# Design review: a minibinder against ribonuclease VapC

The target is the bacterial ribonuclease VapC.

Target sequence: MKLVDTSSWVEYLRDRESEAGDTVEVLVLSGEAAWCDITLVELWQGVRGAREKRELAAMEDEIEHVPVDATVWRLASKLALRSREKGLTVPLSDLVIAACAVAHGLELEHCDKHFDALLPLAKAL

Starting binder sequence: SELAEELAALIEELREAADGSPAEFKEIFKQVFEVIKLMEEEGIDTEEFEKQVFPPVVEWRRNFRARRRAADDDDEDDERRRRRRRR

This is the structural model for those sequences.
Amino acid sequence: MKLVDTSSWVEYLRDRESEAGDTVEVLVLSGEAAWCDITLVELWQGVRGAREKRELAAMEDEIEHVPVDATVWRLASKLALRSREKGLTVPLSDLVIAACAVAHGLELEHCDKHFDALLPLAKAL
Amino acid sequence: SELAEELAALIEELREAADGSPAEFKEIFKQVFEVIKLMEEEGIDTEEFEKQVFPPVVEWRRNFRARRRAADDDDEDDERRRRRRRR
């Protein structure tokens, strides 16, 4: 099971011809795709038109939900401080998603370069 | 091995199903994934076979999504026509 970031979900949902979209399709077909609630909020915030709305609503019942619990929030807070100390400027959602993946021992599927730096920092905490 | 031969045959079925019904493709994919899991439990290297799964998935994704977009466009056209008949 892999946690899938918003960036890769967008490639999948928008039917873009991309390696990220194809990778997410394999994860969905195999039942190995998961998301956390902050990713779901981001996807709803960006949904376009009736087709995407219907598809996202159907996925809520089929895609595995990974909890953003107190452990994740505490790790995200530490990661926020550490990333700032390293001179990284990243969105709040990327901090929470990276913390969620590491706290639950999941690999993260993404196409956002922010995670290349964030994931090692989170694993070191 | 016998699992590797079975997987190769299932991947051929998957490739052939890529332009067929979505339900058929998903069912064959489930069988492919189940054999991959069994091979991993036996310690058999699955990397080359997993690479072979991608092309049929890419083709299926292209075909399936093109059909879904066409259906959505028809629904939107029908909705627009209903809206235009009202004043």

All structures and binding effects described here are computed predictions, not measurements.

## The acidic patch and its surroundings

Step 1 makes the substitution R61E in the starting binder, which is the first baseline. R61, on helix 3, forms salt bridges with target D22 and E25, rests against G21 and hydrogen-bonds to the backbone of target E11 and R16. In terms of predicted binding, R61E makes the binder far inferior to the baseline. The glutamate sits near the like-charged target E25, the pose shifts, and binder F54 and V57 lose some packing. Reversing the charge probably turns an anchor into a source of repulsion.

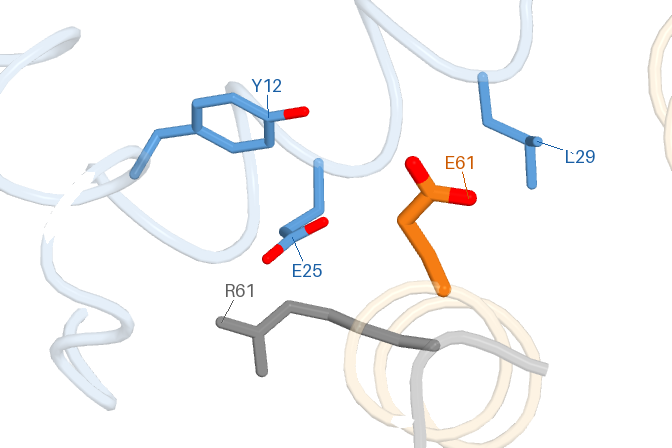
R61E with target Y12, E25 and L29, the old binder laid onto the new pose; the old side chain is gray, the new one orange and target residues blue. In every panel, a dashed line is a polar contact in that particular model; some don't hold up in repeat predictions, and the text doesn't count them.

Step 2 tries K30Q on helix 2, where the lysine has no steady contact with the target. The result is predicted to be on par with the baseline. The glutamine only grazes target L29, so the position seems peripheral, and the substitution is not kept.

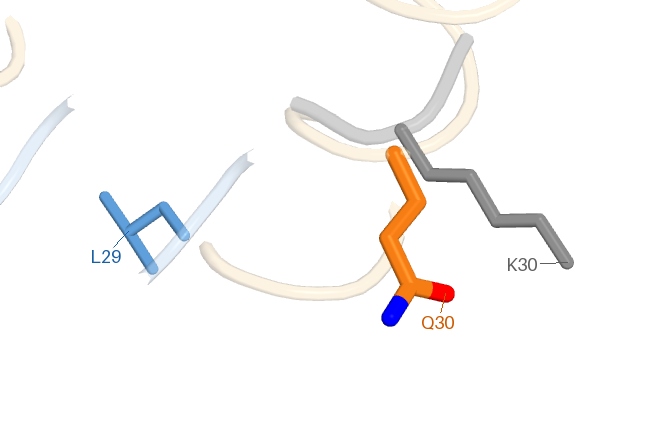
K30Q beside target L29.

Step 3 combines F54L/R61E/R62Y on helix 3. F54 lies against target D22, T23 and V26, R61 pairs with target D22 and E25, and R62 just reaches target E17. The prediction is that the combination greatly weakens binding. No reliable pose emerges. R61E is damaging alone and could account for the loss, which leaves the other two unjudged.

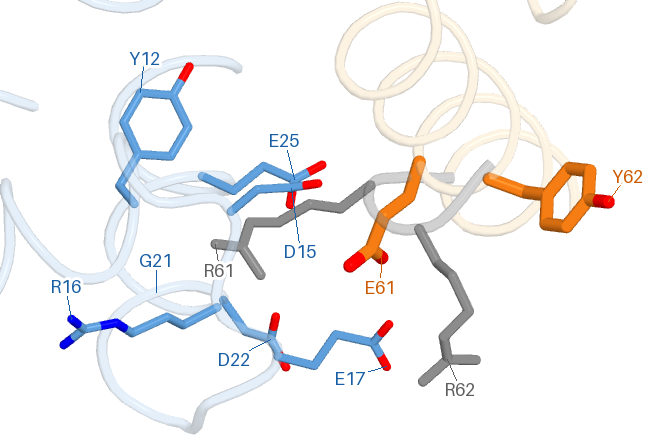
R61E and R62Y among target residues including E17, D22 and E25.

Step 4 introduces V58H/R65H/R68Y on the same helix. V58 touches target D22. R65 hydrogen-bonds to the backbone of target Y12, rests on D15 and pairs with E55, while R68 forms salt bridges with target D15 and E55. The modelled complex is looser than with the baseline. H58 hydrogen-bonds to target E17 and D22, H65 does so to target D15 and E55, and Y68 lies against target R51, R54 and E55. Contacts elsewhere are both gained and lost. The new interactions apparently do not repay the loss of the arginine salt bridges, though no single substitution can be blamed.

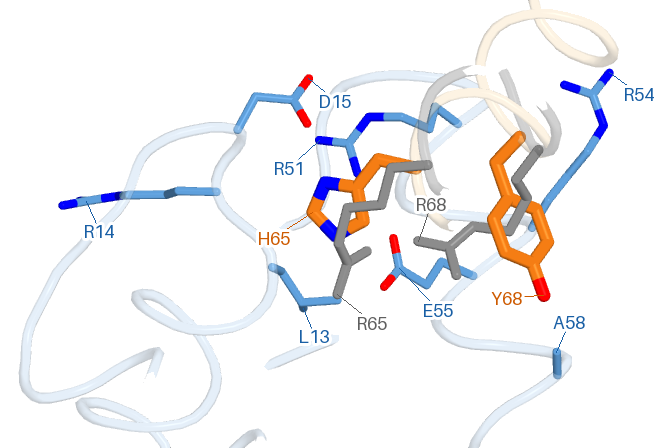
R65H and R68Y near target D15, R51, R54 and E55, with the old binder laid onto the new pose.

Step 5 tests F33I/V57I/R65Q. F33 on helix 2 contacts target S30 and E32, V57 on helix 3 sits against target E25, V26 and L29, and R65 engages target Y12, D15 and E55. Predicted affinity decreases sharply from the baseline. The binder cannot be placed with confidence, so contacts cannot separate the effect of altered packing from that of lost charge.

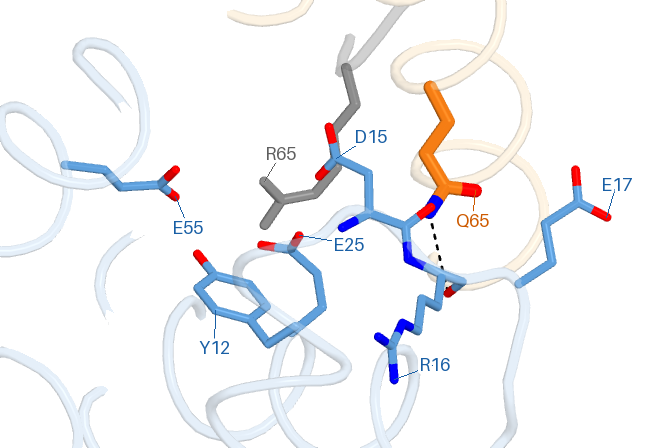
R65Q with target residues including Y12, D15 and E55.

Step 6 makes F29Q/V58N/R61L. F29 on helix 2 covers target V26, L29 and S30, while V58 and R61 both meet target D22. These substitutions are expected to make the binder far inferior to the baseline. There is no dependable pose to inspect. Plausibly the chemistry is mismatched twice, with a polar amide facing nonpolar side chains and a leucine facing acids.

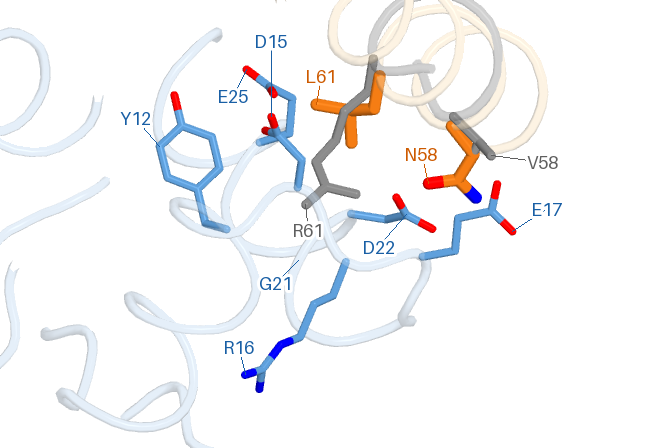
R61L and V58N near target E17, D22 and E25, with the variant laid onto the earlier design's pose.

Step 7 makes R65D alone, replacing the arginine that contacts target Y12, D15 and E55. This is predicted to be a poorer binder than the baseline. The aspartate finds a salt bridge with target R16 but gives up all three earlier contacts. Despite that one basic partner, this mostly acidic neighborhood appears to prefer a positive side chain.

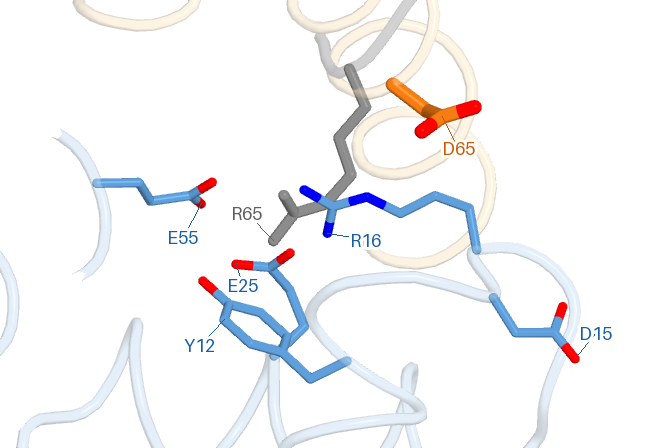
R65D with target Y12, D15, R16, E25 and E55.

## The helix 3 aromatics and the following loop

Step 8 applies F54W/R65L/D72W, still to the starting design. F54 contacts target D22, T23 and V26, R65 pairs with target E55, and D72, in the loop after helix 3, forms salt bridges with target R51 and R54. The expectation is that this set weakens binding. W54 keeps the same partners and W72 lies against target A50, R51 and R54, but L65 hardly reaches target D15. Losing the polar contacts of R65 is a reasonable explanation, consistent with step 7, although the tryptophans may contribute.

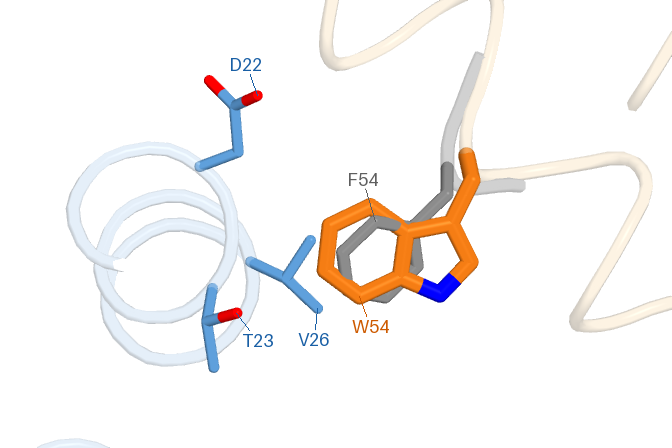
F54W against target D22, T23 and V26.

Step 9 tries D72E, lengthening the acid that pairs with target R51 and R54. The modelled complex is about as tight as with the baseline, which stays in place. E72 keeps only the salt bridge to target R51, suggesting that the second bridge adds little.

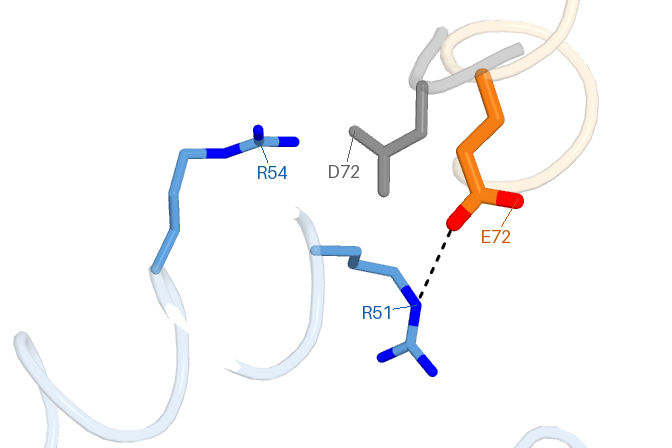
D72E with target R51 and R54.

Step 10 combines R61A/R65W/D72G. The original residues form salt bridges with target D22 and E25, with E55, and with R51 and R54, respectively. Computed affinity falls far below the baseline. No trustworthy pose is found. Given steps 1 and 7, removing both arginines from the acidic surface is the likeliest cause.

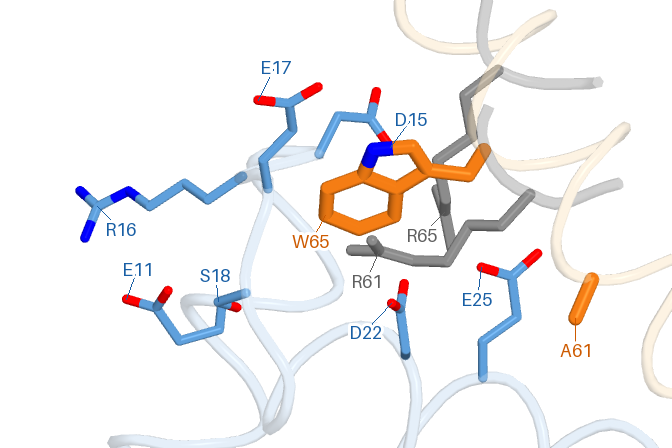
R61A and R65W among target residues including D15, R16, D22 and E25.

Step 11 makes W60F on helix 3, where the tryptophan leans on target E25 and L29. In predicted binding, W60F makes the binder superior to the baseline, and it is carried forward. F60 touches only target E25, and binder R68 gains packing against target R51. The smaller ring may let the helix settle more comfortably, but the contacts alone do not explain the gain.

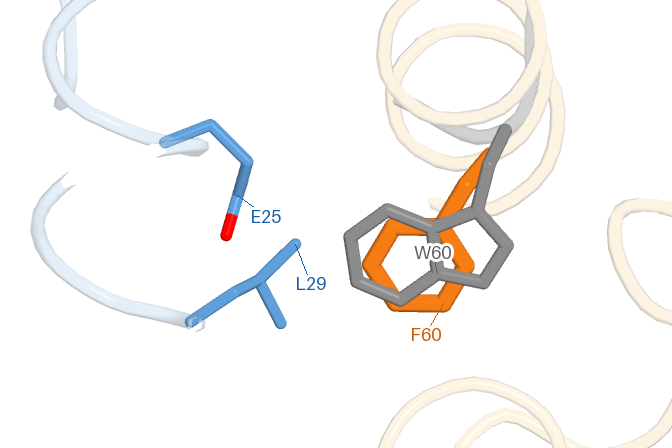
W60F with target E25 and L29.

Step 12 adds V58A/D74G/R87Q to the new baseline. V58 touches target D22, whereas loop residue D74 and the C-terminal R87 have no stable partners. The variant is predicted to be on par with the baseline and is not retained. A58 only brushes target D22, and the other two positions stay unengaged. The valine's contact therefore looks dispensable.

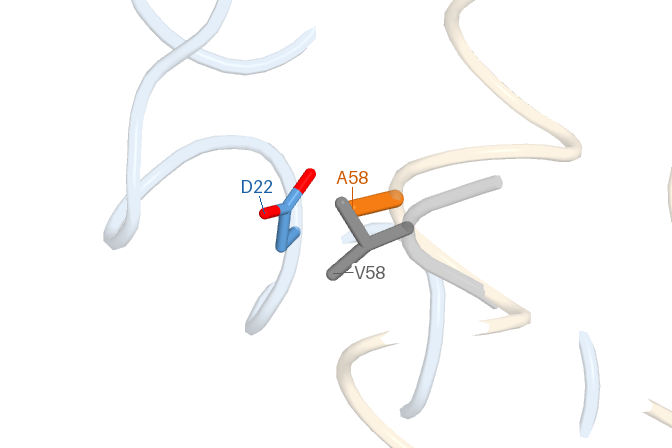
V58A beside target D22.

Step 13 tests D72G alone. In the baseline carrying W60F, D72 no longer holds a steady contact with the target. The prediction is that D72G strengthens binding, and it joins the baseline. The glycine makes no lasting contact either, but the pose shifts. Binder D73 gains a salt bridge with target R54, binder D75 hydrogen-bonds to the backbone of target R51, and binder R65 meets target R16. Glycine's backbone freedom probably lets its neighbors reach the target. The same substitution is part of step 10, a reminder that a combination says little about each of its members.

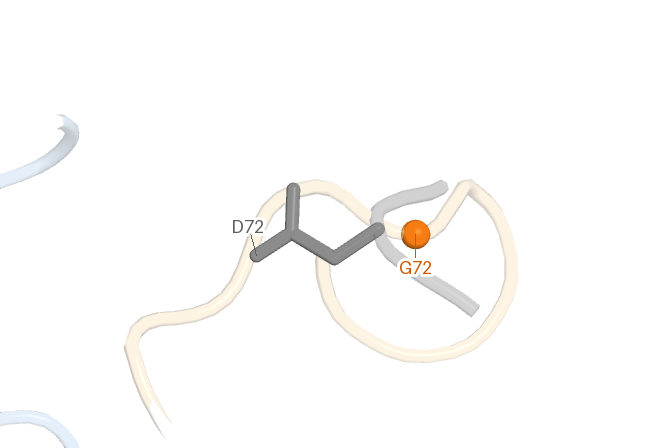
D72G, with no target residue close enough to be drawn.

## The helix-packing face and the periphery

Step 14 introduces V57I/R65D/D78K. V57 sits against target E25, V26 and L29, R65 now lies along target D15, R16 and E17, and D78 on helix 4 has no regular partner. The complex is predicted to be much looser than with the baseline, and its geometry is uncertain. R65D is already unfavorable alone. A bulkier residue at binder position 57 might also crowd the target helix, but V57I is never tested by itself.

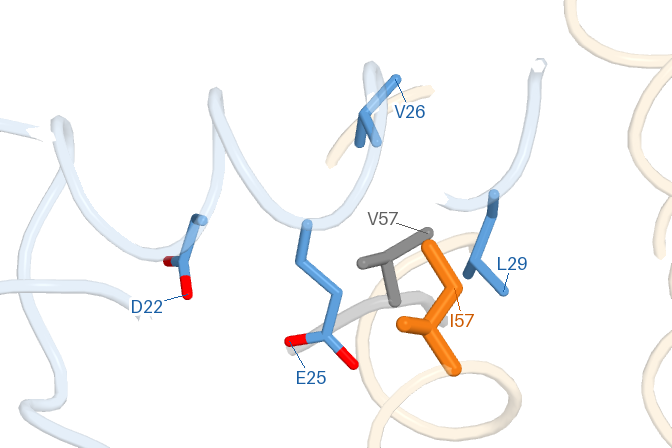
V57I with target D22, E25, V26 and L29.

Step 15 makes F33Y/P56I/V58A. F33 rests on target S30 and E32, P56 in helix 3 makes no steady contact, and V58 touches target D22. Predicted affinity increases over the baseline, and all three substitutions are carried forward. Y33 keeps the ring's packing and adds a hydrogen bond to target E32. I56 stays off the target, A58 scarcely meets target D22, and binder F54 gains contact with target E19. The new hydrogen bond may help, as may removing a proline from a helix. V58A seems neutral in step 12, but the credit here cannot be divided.

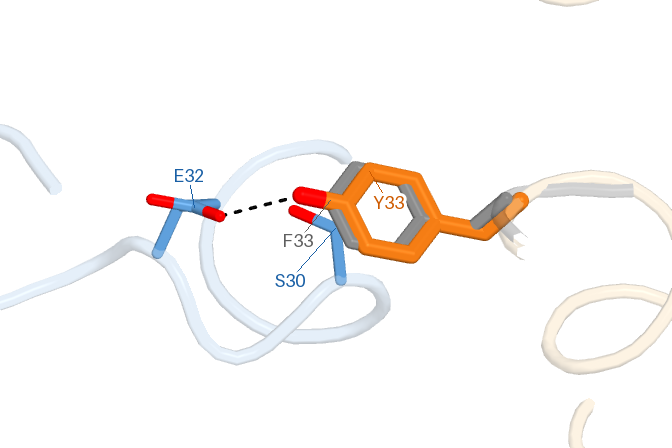
F33Y with target S30 and E32.

Step 16 tries F29L/F54W/V57T. Binder F29 contacts target L29 and S30, F54 spans target E19, D22, T23 and V26, and V57 meets target E25, V26 and L29. The set is expected to make the binder far inferior to the baseline. No convincing placement results. Shrinking one side chain, enlarging another and making a third polar plausibly spoils their shared fit against the target helix.

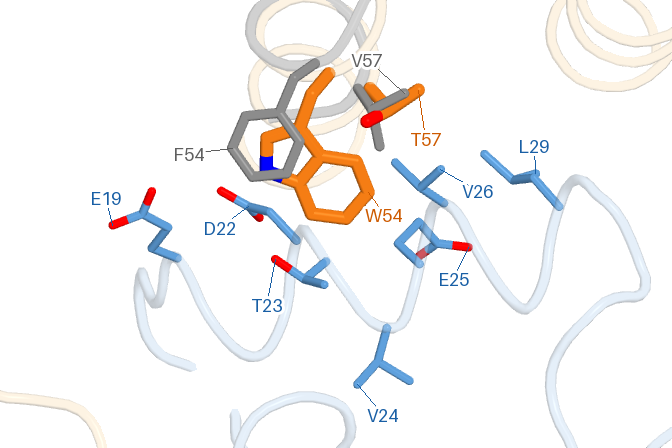
F54W and V57T near target E19, D22, T23, E25, V26 and L29, with the variant laid onto the earlier design's pose.

Step 17 makes Y33H, replacing the tyrosine that lies against target S30 and E32 and hydrogen-bonds to the latter. Predicted binding is level with the baseline, so the tyrosine stays. Histidine retains both the packing against target S30 and the hydrogen bond to E32, suggesting that either polar ring can serve here.

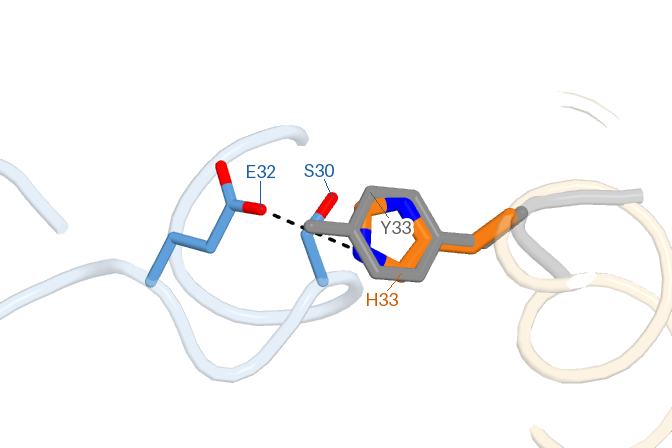
Y33H with target S30 and E32.

Step 18 tests R87Q alone at the binder's C terminus, where the arginine has no persistent target contact. The expectation is that it leaves binding essentially unchanged, and it is not adopted. The glutamine is equally unengaged, in agreement with step 12.

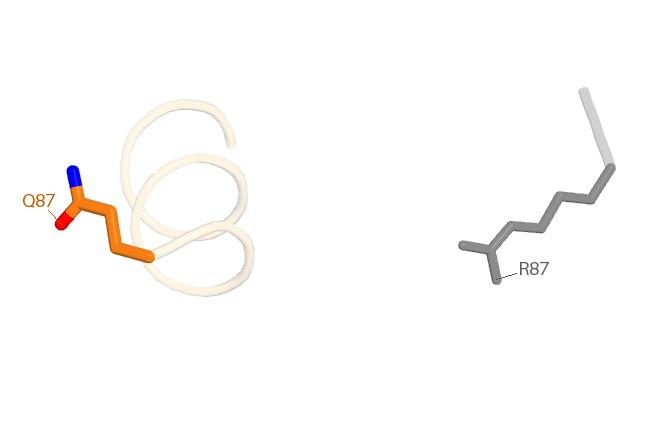
R87Q with the old binder laid onto the new pose and no target residue near enough to be drawn.

Step 19 makes I44E at a binder loop position with no steady partner on the target. The modelled complex is about as tight as with the baseline, and the substitution is not kept. The glutamate finds no partner either, which probably explains why the added charge matters so little.

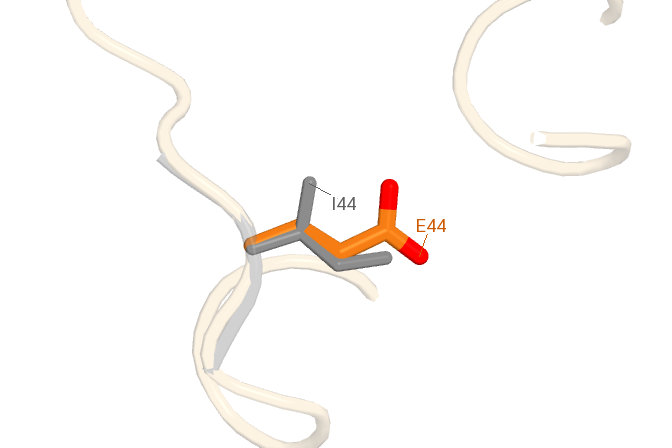
I44E, with no target residue within drawing range.

## The whole interface

The best design is the baseline established in step 15, which carries F33Y/P56I/V58A/W60F/D72G. It is predicted to bind far better than the starting design, and its interface is modelled with confidence.

Final binder sequence: SELAEELAALIEELREAADGSPAEFKEIFKQVYEVIKLMEEEGIDTEEFEKQVFPIVAEFRRNFRARRRAAGDDDEDDERRRRRRRR

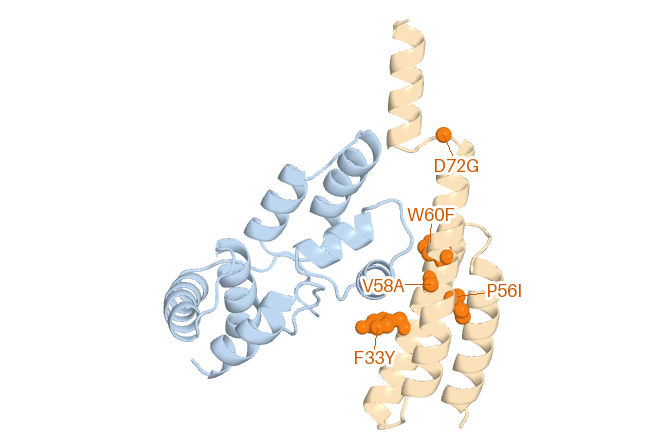
The whole final complex, with the target pale blue, the binder pale orange and side chains that differ from the start as orange spheres.

The predictions favor a binder that presents arginines to the target's acidic surface. Binder R61, paired with target D22 and E25, has the strongest support, followed by R65 along target D15, R16 and E17. Every variant that replaces either fares worse, although only the acidic replacements are tested alone. Binder R62 adds a salt bridge to target E17, and R68 and R69 to target D15, but their individual worth is untested.

Beside these charges, the favored design lays nonpolar F29, F54 and V57 against the target helix that carries V26 and L29. Changes to them occur only in combinations, all unfavorable, so keeping their shapes is the cautious choice. Binder position 33 suits a ring that can hydrogen-bond to target E32, either tyrosine or histidine, and position 60 does better with phenylalanine than with tryptophan. Alanine suffices at 58, and isoleucine in place of proline at 56 belongs to a favorable set. Glycine is favored at 72, apparently because it lets binder D73 and D75 engage the target around R51 and R54.

The substitutions tried at binder positions 30, 44 and 87 make little predicted difference. What the predictions argue against is reshaping the nonpolar cluster all at once, trading the central arginines for neutral side chains and, most clearly, placing an acid at position 61 or 65.